# Minibinder edits at the surface of elongation factor Ts

The starting design was an 88-residue helical minibinder modelled against bacterial elongation factor Ts, the nucleotide exchange factor for EF-Tu.

Starting design: MKKLSKNELVIELVLLVRELARRRNPSFRDTDWGPPDFGFYEEVAREFQEKFGVSREEFEELFERFLEWLLESGLAPDPEFFEEFLKR

Target: MATVTAALVKELRERTAAGMMECKKALVEAEGDIELAIENMRKSGAAKAAKKAGNIAAEGTIIIKEEAGVAVLLEVNCQTDFVAKDSGFLGFANEVAEVALAERLNDIVALQAKFEDARIALVTKIGENISIRRVQLVEGVALASYRHGEKIGVVIAGEGDAETLKHIAMHVAASKPEYVNPSDVPADVVEKEKAVQVEIAMNEGKPQEIAEKMVIGRMKKFTGEVSLTGQAFIMEPKKTVADILKEKGASVSNFVRLEVGEGIEKAAEMSFADEVAAVQKG

The predicted pose of the binder on its target:
Amino acid sequence: MATVTAALVKELRERTAAGMMECKKALVEAEGDIELAIENMRKSGAAKAAKKAGNIAAEGTIIIKEEAGVAVLLEVNCQTDFVAKDSGFLGFANEVAEVALAERLNDIVALQAKFEDARIALVTKIGENISIRRVQLVEGVALASYRHGEKIGVVIAGEGDAETLKHIAMHVAASKPEYVNPSDVPADVVEKEKAVQVEIAMNEGKPQEIAEKMVIGRMKKFTGEVSLTGQAFIMEPKKTVADILKEKGASVSNFVRLEVGEGIEKAAEMSFADEVAAVQKG
Amino acid sequence: MKKLSKNELVIELVLLVRELARRRNPSFRDTDWGPPDFGFYEEVAREFQEKFGVSREEFEELFERFLEWLLESGLAPDPEFFEEFLKR
Repeated sequence: MATVTAALVKELRERTAAGMMECKKALVEAEGDIELAIENMRKSGAAKAAKKAGNIAAEGTIIIKEEAGVAVLLEVNCQTDFVAKDSGFLGFANEVAEVALAERLNDIVALQAKFEDARIALVTKIGENISIRRVQLVEGVALASYRHGEKIGVVIAGEGDAETLKHIAMHVAASKPEYVNPSDVPADVVEKEKAVQVEIAMNEGKPQEIAEKMVIGRMKKFTGEVSLTGQAFIMEPKKTVADILKEKGASVSNFVRLEVGEGIEKAAEMSFADEVAAVQKG
Repeated sequence: MKKLSKNELVIELVLLVRELARRRNPSFRDTDWGPPDFGFYEEVAREFQEKFGVSREEFEELFERFLEWLLESGLAPDPEFFEEFLKR
């Protein structure tokens, strides 16, 4: 029957970074066995994190880390905007991004595994589900980044002066292009859209051979609209991004845009009419 | 603490308009840009001015740039309305 002493509680606190009352409780439950107390605290944290894992985590932050020729974009999620601004959460997200950059680690499963113990500790402390959602590396001769608050991050790779590339990154943040150039649109996407446009033209009374020729121009418009270089430039809307790049002697080879929570399904709020209907049925 | 340039403010405006549109319709997509109703326009104006500390006149100038961008991008489903708004 080992007595729990202040010295023992201090030692457990130094080894675990847990609060004094949690450490005392764990030592009392382990009857003064510090190694058993540590083991029990680890199991309890993992169980708490497992209970939180089912909660939708669509808030969070985008972190960008950069060194010469390489950048990392990272999304880390939590459940509320309050936690997204928490210093402990942001410290965790920054550490994950620093390691991802240092190790050139773009394998999300490997990155998550490396930080699982830290993630569990943070979930236990904060009380929200925390998720290391996605990581991407961007490599290039010239890199430019733009972060819109904490919710949107863009990195582009290309050539040209830094101000021009940053302005293009800002355009990407707002305009959300899917491809760099019209020629980058995948063949299956082009083929599907072309078939639709040919059918439309034939429904207007055109023979198939004529419809196919007319659609060539319509396809050029389509691929231009979904591609960065074909879009109207937000800062000079009468010019395309291609025009701006040519004028500045610049180019873009790649970009990545991440927005917090994009692609995560959230429960829809009921409309007023739906709320009234639900009450009447209930 | 940096003060945003007009170019940076137009980016912020596009992003705010999209955020507010998604708040009203979570299924909003960029193909759903339409002529602003007066209530939505006033909501955007109030939230933008509050967030960035710009005058109403400055907001209106930025909103005209946003509408021009919608028009030149082919995202304005009623281009005659947007063109007349820009000419006023």

Every structure here, and every gain, loss or neutral result, was computed rather than measured.

Binder helix 1 laid Val10, Ile11, Val14 and Leu15 against a largely nonpolar target surface that included His148, Ile152, Met170, Ala174 and Ile234. Further along that helix, Arg18 hydrogen-bonded to the backbone of target Ala174, and Arg22 formed a salt bridge with target Glu259. On binder helix 3, Trp69 rested against the target's Ser175 and its loop from Gln231 to Lys238, while Glu68 and Glu72 paired with that lysine.

## Helix 1 and the charged rim

Step 1, Glu8Leu + Val14Asp + Arg18Glu + Arg22Gln, was expected to hurt badly compared with the starting design. The variant could not be placed reliably on the target, so only the old contacts offered clues. Aspartate put a charge where Val14 had met target Ala174, and both arginines were gone, along with their links to the target's Ala174 backbone and Glu259. Any of these changes could have contributed.

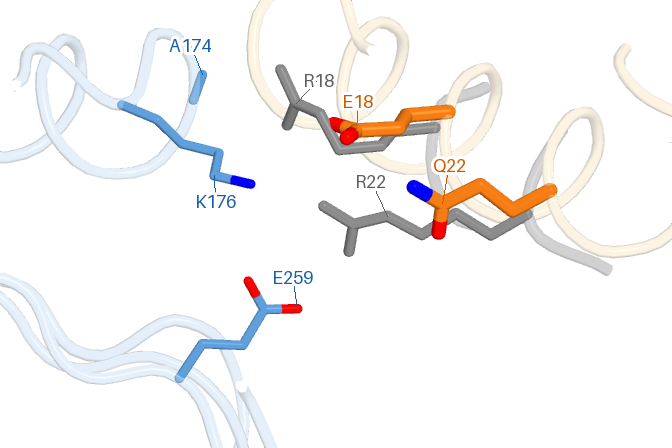
Arg18Glu and Arg22Gln overlaid on the earlier pose near target Ala174, Lys176 and Glu259, with old side chains gray, new ones orange and target residues blue. In every panel, a dashed line is a polar contact in that particular model; only those that persist from model to model count as bonds in the text.

Step 2 tried Leu15Glu + Arg18Asn + Asp30Tyr + Glu72Trp, and the predicted effect was strongly negative. No dependable binding mode emerged. Leu15 had sat against target His148, Ile152 and Ala174, where a glutamate would probably pay a high price for shedding water. Tryptophan also could not replace the salt bridge from Glu72 to target Lys238.

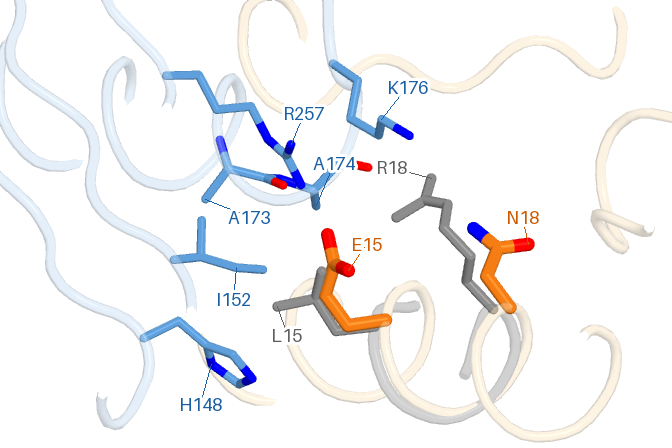
Leu15Glu and Arg18Asn overlaid on the earlier pose, with target His148, Ile152, Ala174 and Lys176.

In step 3, Glu12Asn + Leu15Ser + Arg65Val + Glu72Leu underperformed by a wide margin in silico, and its placement was uncertain. Serine offered much less nonpolar surface than Leu15. The other edits replaced side chains that had made polar links to the target's His148, Met235 backbone and Lys238, so the loss could not be assigned to one position.

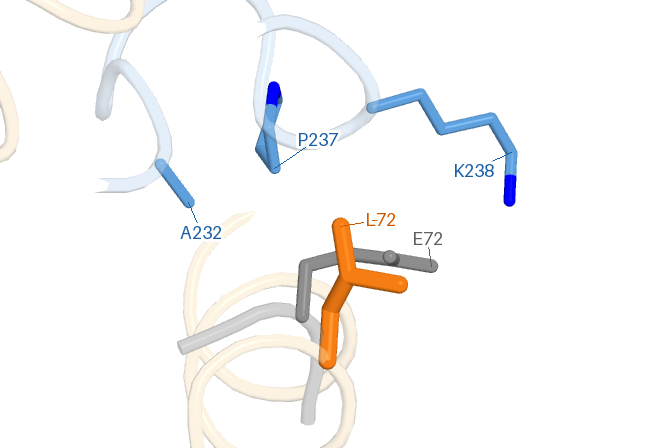
Glu72Leu superimposed on the earlier pose beside target Ala232, Pro237 and Lys238.

The step 4 variant, Leu15Gln + Arg18Asp + Asp30Asn + Glu72Ile, was expected to be a much weaker binder. It too lacked a convincing pose. As in step 2, a polar residue at binder position 15 came together with the loss of Arg18 and Glu72, plausibly weakening the hold of both helices at once.

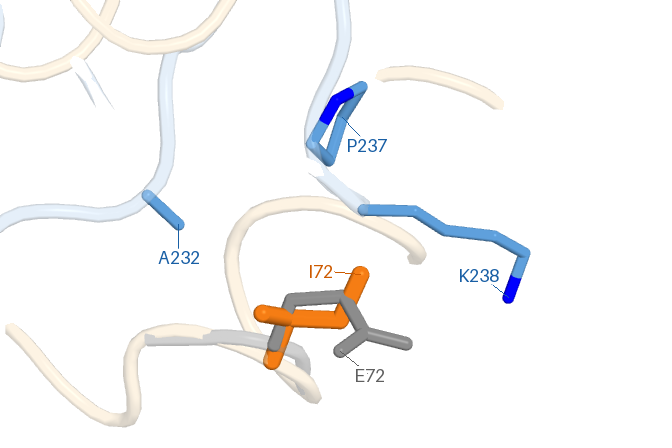
Glu72Ile overlaid on the earlier pose near target Ala232, Pro237 and Lys238.

Step 5, Leu15Phe + Arg22Tyr + Asp30Leu + Arg65Pro, was expected to hurt. Phe15 kept the leucine's target partners and added Ala173, suggesting that a larger nonpolar group could fit. However, Tyr22 lost the salt bridge to target Glu259, and Pro65 lost the hydrogen bond to the backbone of target Met235. Proline, which lacks a backbone NH, may also have strained helix 3.

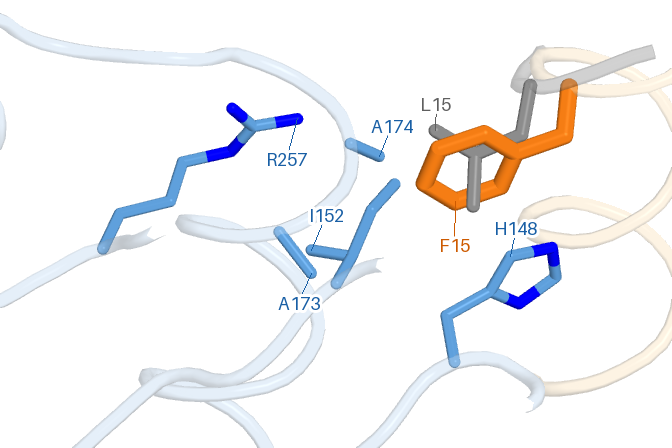
Leu15Phe among target His148, Ile152, Ala173 and Ala174.

For step 6, Ile11Leu + Arg22Glu + Ser73Pro, the predicted effect was sharply negative, with no trustworthy bound structure. Leucine changed the branching of a side chain that had fitted against target Met170, Ala174 and Ile234. Glu22 may have repelled target Glu259, and proline may have distorted helix 3. The starting design remained the current lead.

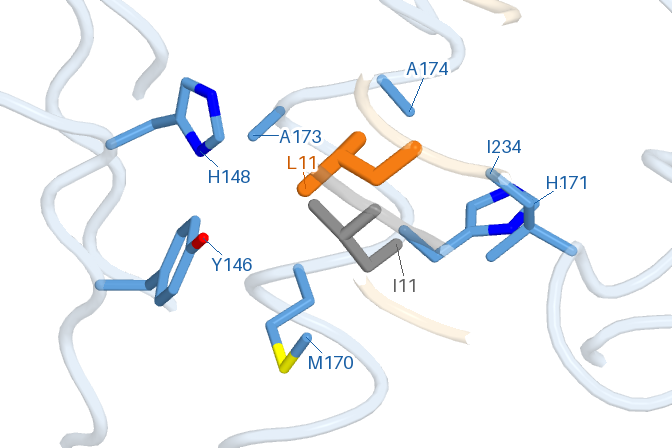
Ile11Leu with target Met170, His171, Ala174 and Ile234.

## The flanks at target Gln231 and His148

Step 7 made the single edit Ser73Gln, which was expected to make little difference. Serine had only grazed target Glu225 and Ala232, whereas glutamine hydrogen-bonded to both backbones and lay against target Gln231. The new bonds may have done little more than repay the cost of taking the amide out of water. The edit was not kept.

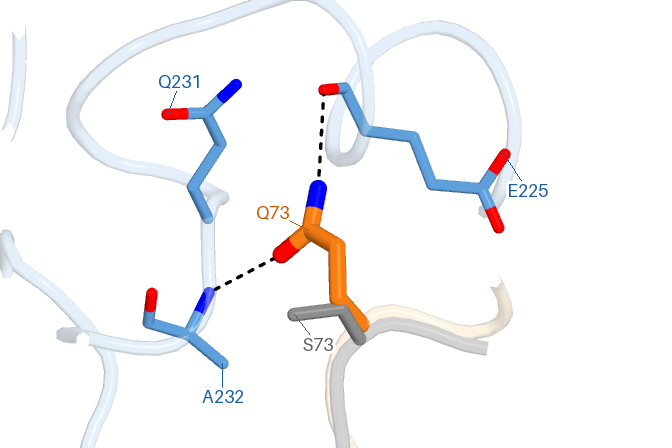
Ser73Gln beside target Glu225, Gln231 and Ala232.

Glu12Gln, in step 8, underperformed in silico. Glu12 had both leaned on and hydrogen-bonded to target His148, while glutamine bonded to target Tyr146 instead. Binder Arg18 also stopped packing against target Lys176. Added packing elsewhere apparently did not compensate, and the edit was dropped.

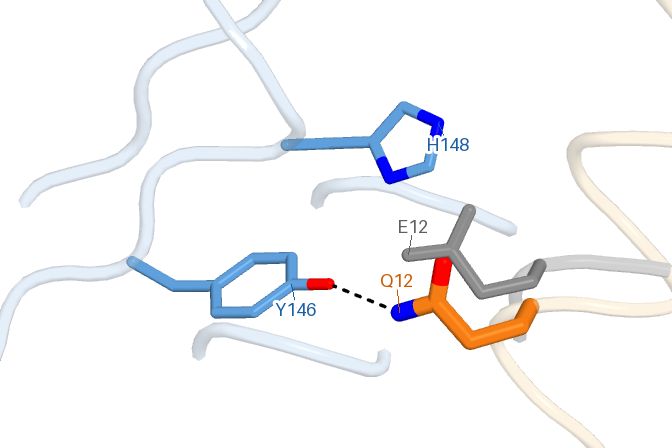
Glu12Gln with target Tyr146 and His148.

Step 9 combined Glu12Leu + Leu20Val + Ser73Met and was expected to give a stronger binder, so it became the current lead. Met73 settled against target Gln231 and Ala232, adding packing without a strongly polar group to desolvate. Leu12 only brushed target Tyr146 and His148, and position 20 made no lasting target contact before or after.

Nearby, binder Ile11 traded target Ala174 for His171 and Met235, and Val14 reached target Ile234. Better nonpolar packing was a plausible explanation, though no edit was isolated. The hydrogen bond to target His148 was evidently dispensable in this combination, so its loss may not fully explain step 8.

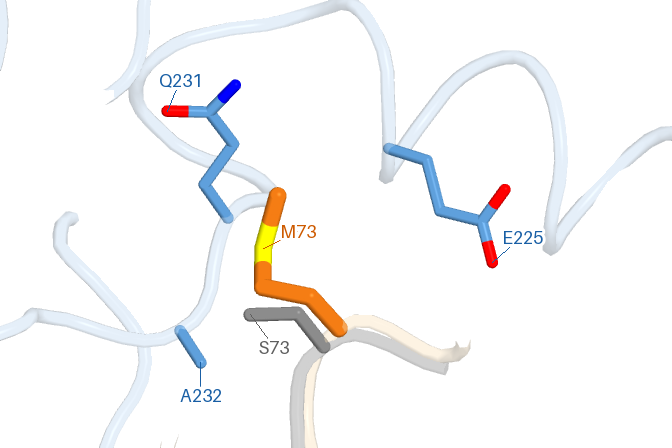
Ser73Met beside target Glu225, Gln231 and Ala232.

## The central patch at target Ala174 and Ile234

Step 10, Ile11Phe + Val14Trp + Leu15Val + Glu72Asp, greatly underperformed the current lead in silico and gave no reliable pose. Aromatic rings at binder positions 11 and 14 may have been too bulky for helix 1 to lie close to target Ala174 and Ile234. The shorter Val15 and Asp72 may also have fallen short of target His148 and Lys238, respectively.

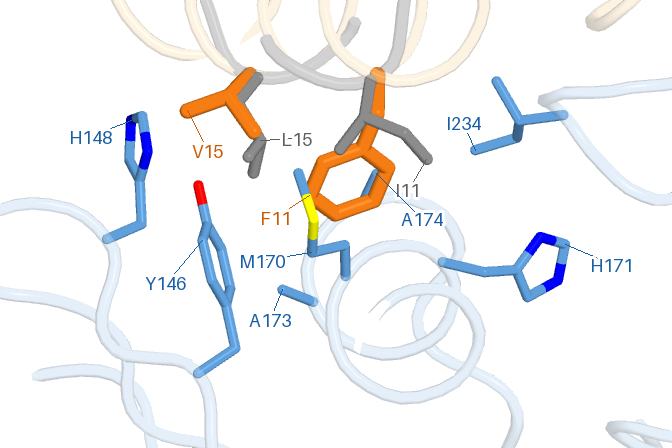
Ile11Phe and Leu15Val overlaid on the earlier pose, with target His148, Met170, Ala174 and Ile234.

In step 11, Glu8Leu + Ile11Asn + Arg18Ile + Arg65Met was expected to hurt severely. How the variant would sit was unresolved. Asparagine brought a polar amide to a position flanked by target Met170, Ile234 and Met235, probably a poor match. Isoleucine and methionine could not donate the arginines' hydrogen bonds to the target backbone.

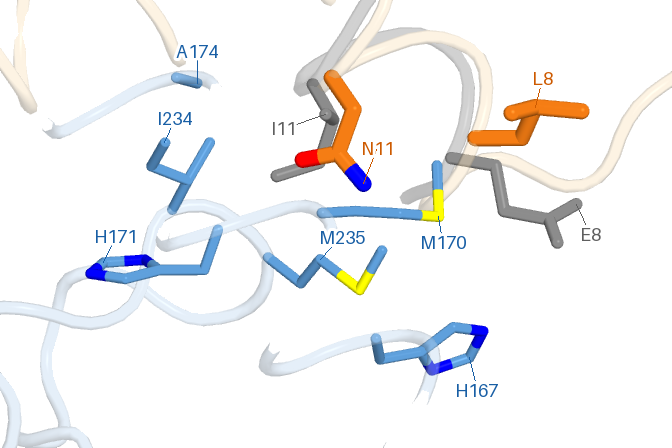
Ile11Asn and Glu8Leu superimposed on the earlier pose near target His167, Met170, Ile234 and Met235.

Step 12 tested Trp69Phe alone, and the predicted effect was large and negative. Phenylalanine still touched target Ala232, Ile234 and Pro237, but it lost both the contact with Ser175 and the hydrogen bond to the Ala232 backbone. An aromatic ring was therefore not enough. The site appeared to favor tryptophan's broader surface, its ring NH, or both.

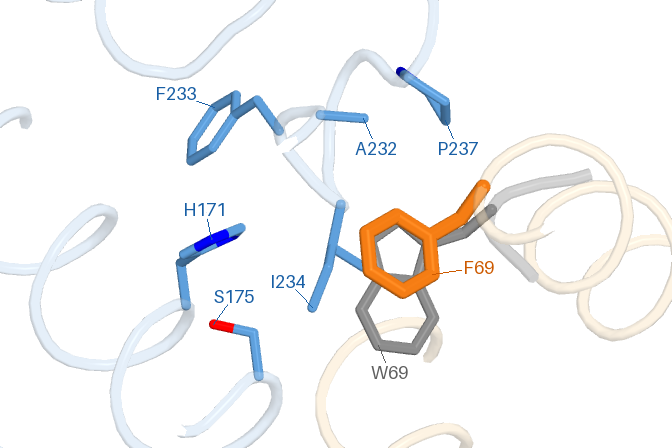
Trp69Phe among target Ser175, Ala232, Ile234 and Pro237.

With Leu15Asn + Trp69Ile + Met73Gln, the step 13 design was expected to be a far weaker binder, and it had no credible placement. Given step 12, losing Trp69 was a likely contributor. Asn15 also replaced a nonpolar contact with target His148 and Ala174, and Gln73 removed the methionine lying on target Gln231 and Ala232.

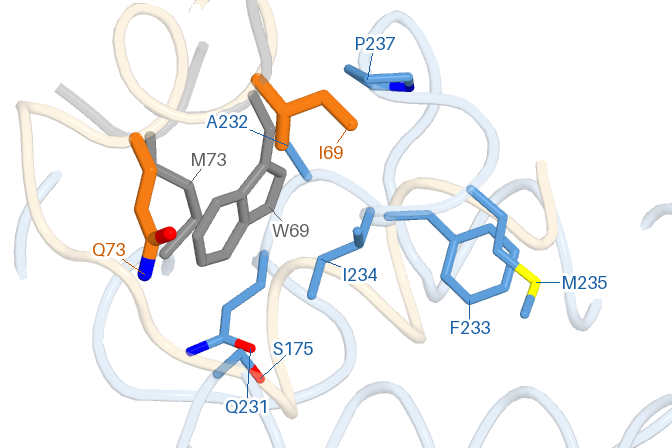
Trp69Ile and Met73Gln overlaid on the earlier pose, with target Ser175, Gln231, Ala232 and Ile234.

Step 14, Ile11Val, was expected to help and was carried into the current lead. Valine kept the contacts with target Met170, Ile234 and Met235 and gave up the one with His171. A slightly smaller side chain with the same beta branching may have eased crowding, although the contacts alone did not explain the gain.

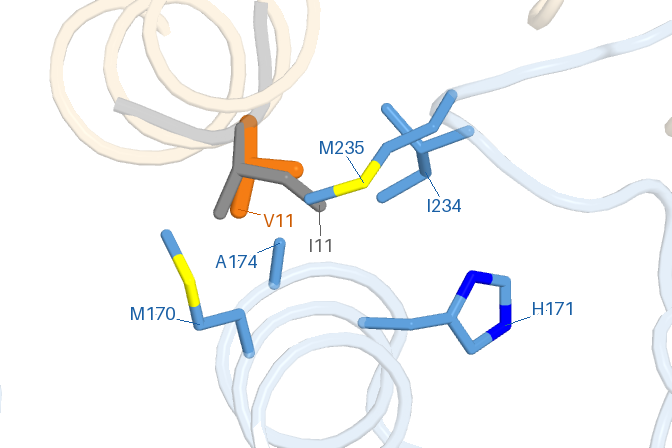
Ile11Val with target Met170, His171, Ile234 and Met235.

Val14Lys, in step 15, underperformed heavily in silico. Lysine still lay against target Ala174 and Ile234 and even hydrogen-bonded to the Ala174 backbone. Binder Arg18, however, lost its own bond to that backbone, gaining a salt bridge with target Glu259 but coming close to the positive target Arg257. Partly burying a charge and displacing Arg18 probably cost more than the new bonds returned.

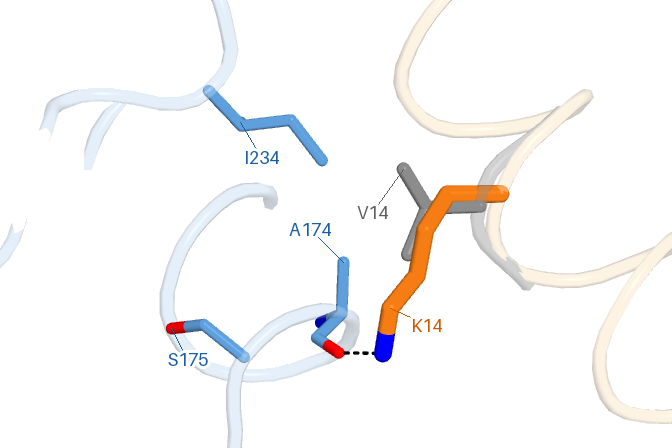
Val14Lys beside target Ala174, Ser175 and Ile234.

## Along the target loop around Met235

Step 16 brought Val14Trp + Trp69Ile + Met73Tyr, with a strongly negative predicted effect and no well-defined complex. Isoleucine could not reproduce the hydrogen bond from Trp69 to target Ala232. Tryptophan at binder position 14 may have crowded target Ala174 and Ile234, as suspected in step 10. The part played by Tyr73 could not be separated out.

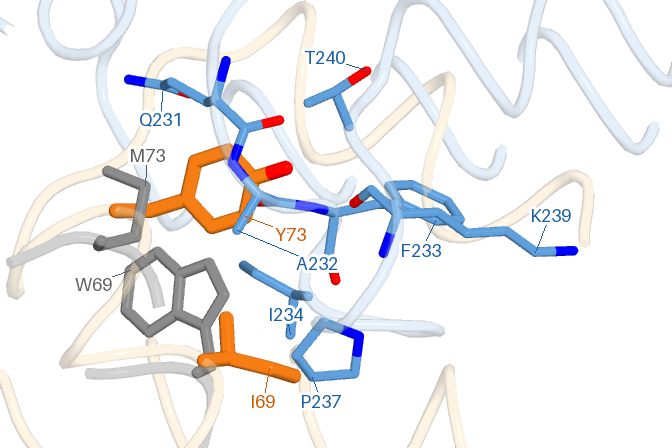
Trp69Ile and Met73Tyr superimposed on the earlier pose near target Gln231, Ala232, Ile234 and Pro237.

Step 17, Asn7Gly + Pro36Leu + Phe40Leu + Glu60Lys, outperformed the current lead in silico and replaced it. Gly7 kept only a glancing contact with target Met235, where asparagine had packed, and binder Glu68 gained packing against target Lys238. Positions 36, 40 and 60, in a binder loop, helix 2 and helix 3 respectively, had no persistent target contact before or after. The contacts did not clearly account for the gain, which may have involved the binder's own fold.

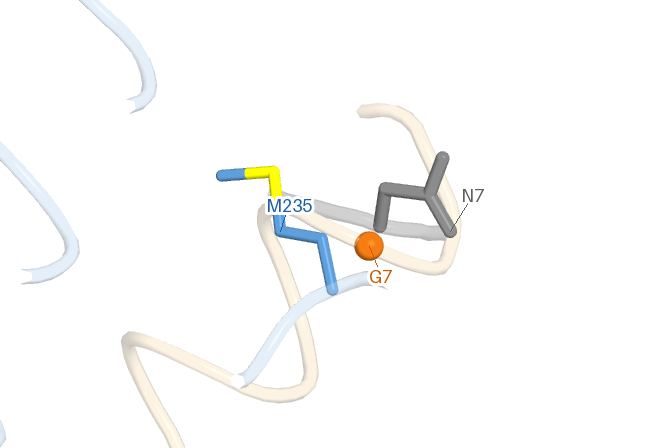
Asn7Gly beside target Met235.

## The resulting interface

The best design overall came from step 17 and carried Asn7Gly + Ile11Val + Glu12Leu + Leu20Val + Pro36Leu + Phe40Leu + Glu60Lys + Ser73Met. It was expected to be a much stronger binder than the starting design, and its interface was modelled with confidence.

Final design: MKKLSKGELVVLLVLLVREVARRRNPSFRDTDWGPLDFGLYEEVAREFQEKFGVSREEFKELFERFLEWLLEMGLAPDPEFFEEFLKR

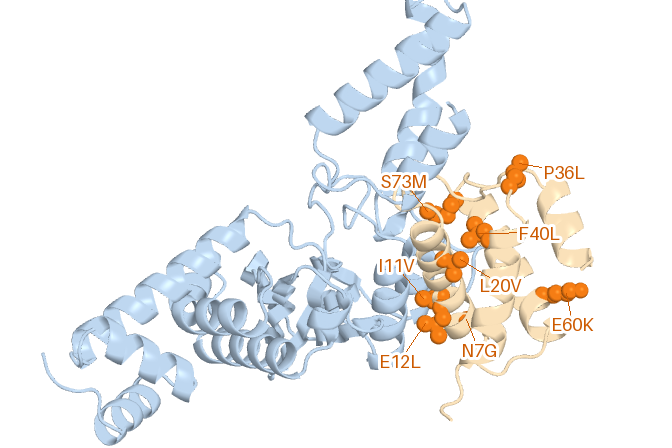
The whole final complex, with the target pale blue, the binder pale orange and side chains that differ from the start as orange spheres.

At the center, the predictions favored a compact nonpolar stripe on binder helix 1. Val10, Val11 and Val14 together covered target Met170, Ala174, Ile234 and Met235, while Leu15 met target His148 and Ala174. On helix 3 they favored Trp69, which combined broad packing with a hydrogen bond to the target's Ala232 backbone. Single edits gave the clearest evidence, preferring valine to isoleucine at 11, valine to lysine at 14, and tryptophan to phenylalanine at 69. Leu12 and Met73 were favored only as part of a combination.

Around this center, the favored design kept charged side chains with matching partners. Binder Arg18 bonded to the backbone of target Ala174, Arg22 paired with target Glu259, and Glu68 and Glu72 paired with target Lys238. Binder Glu8 also bonded to target His167, and Asp30 paired with target Lys176. None of these binder residues was edited alone, so their individual worth remained uncertain.

The predictions argued against replacing Trp69 or putting a charge at position 14. Less directly, they disfavored polar residues at 11 and 15, bulky aromatics at 11 and 14, proline in helix 3, and removing several rim contacts together. Extra hydrogen bonds did not by themselves bring a predicted gain, and the favored pattern was a close nonpolar fit with the charged rim largely preserved.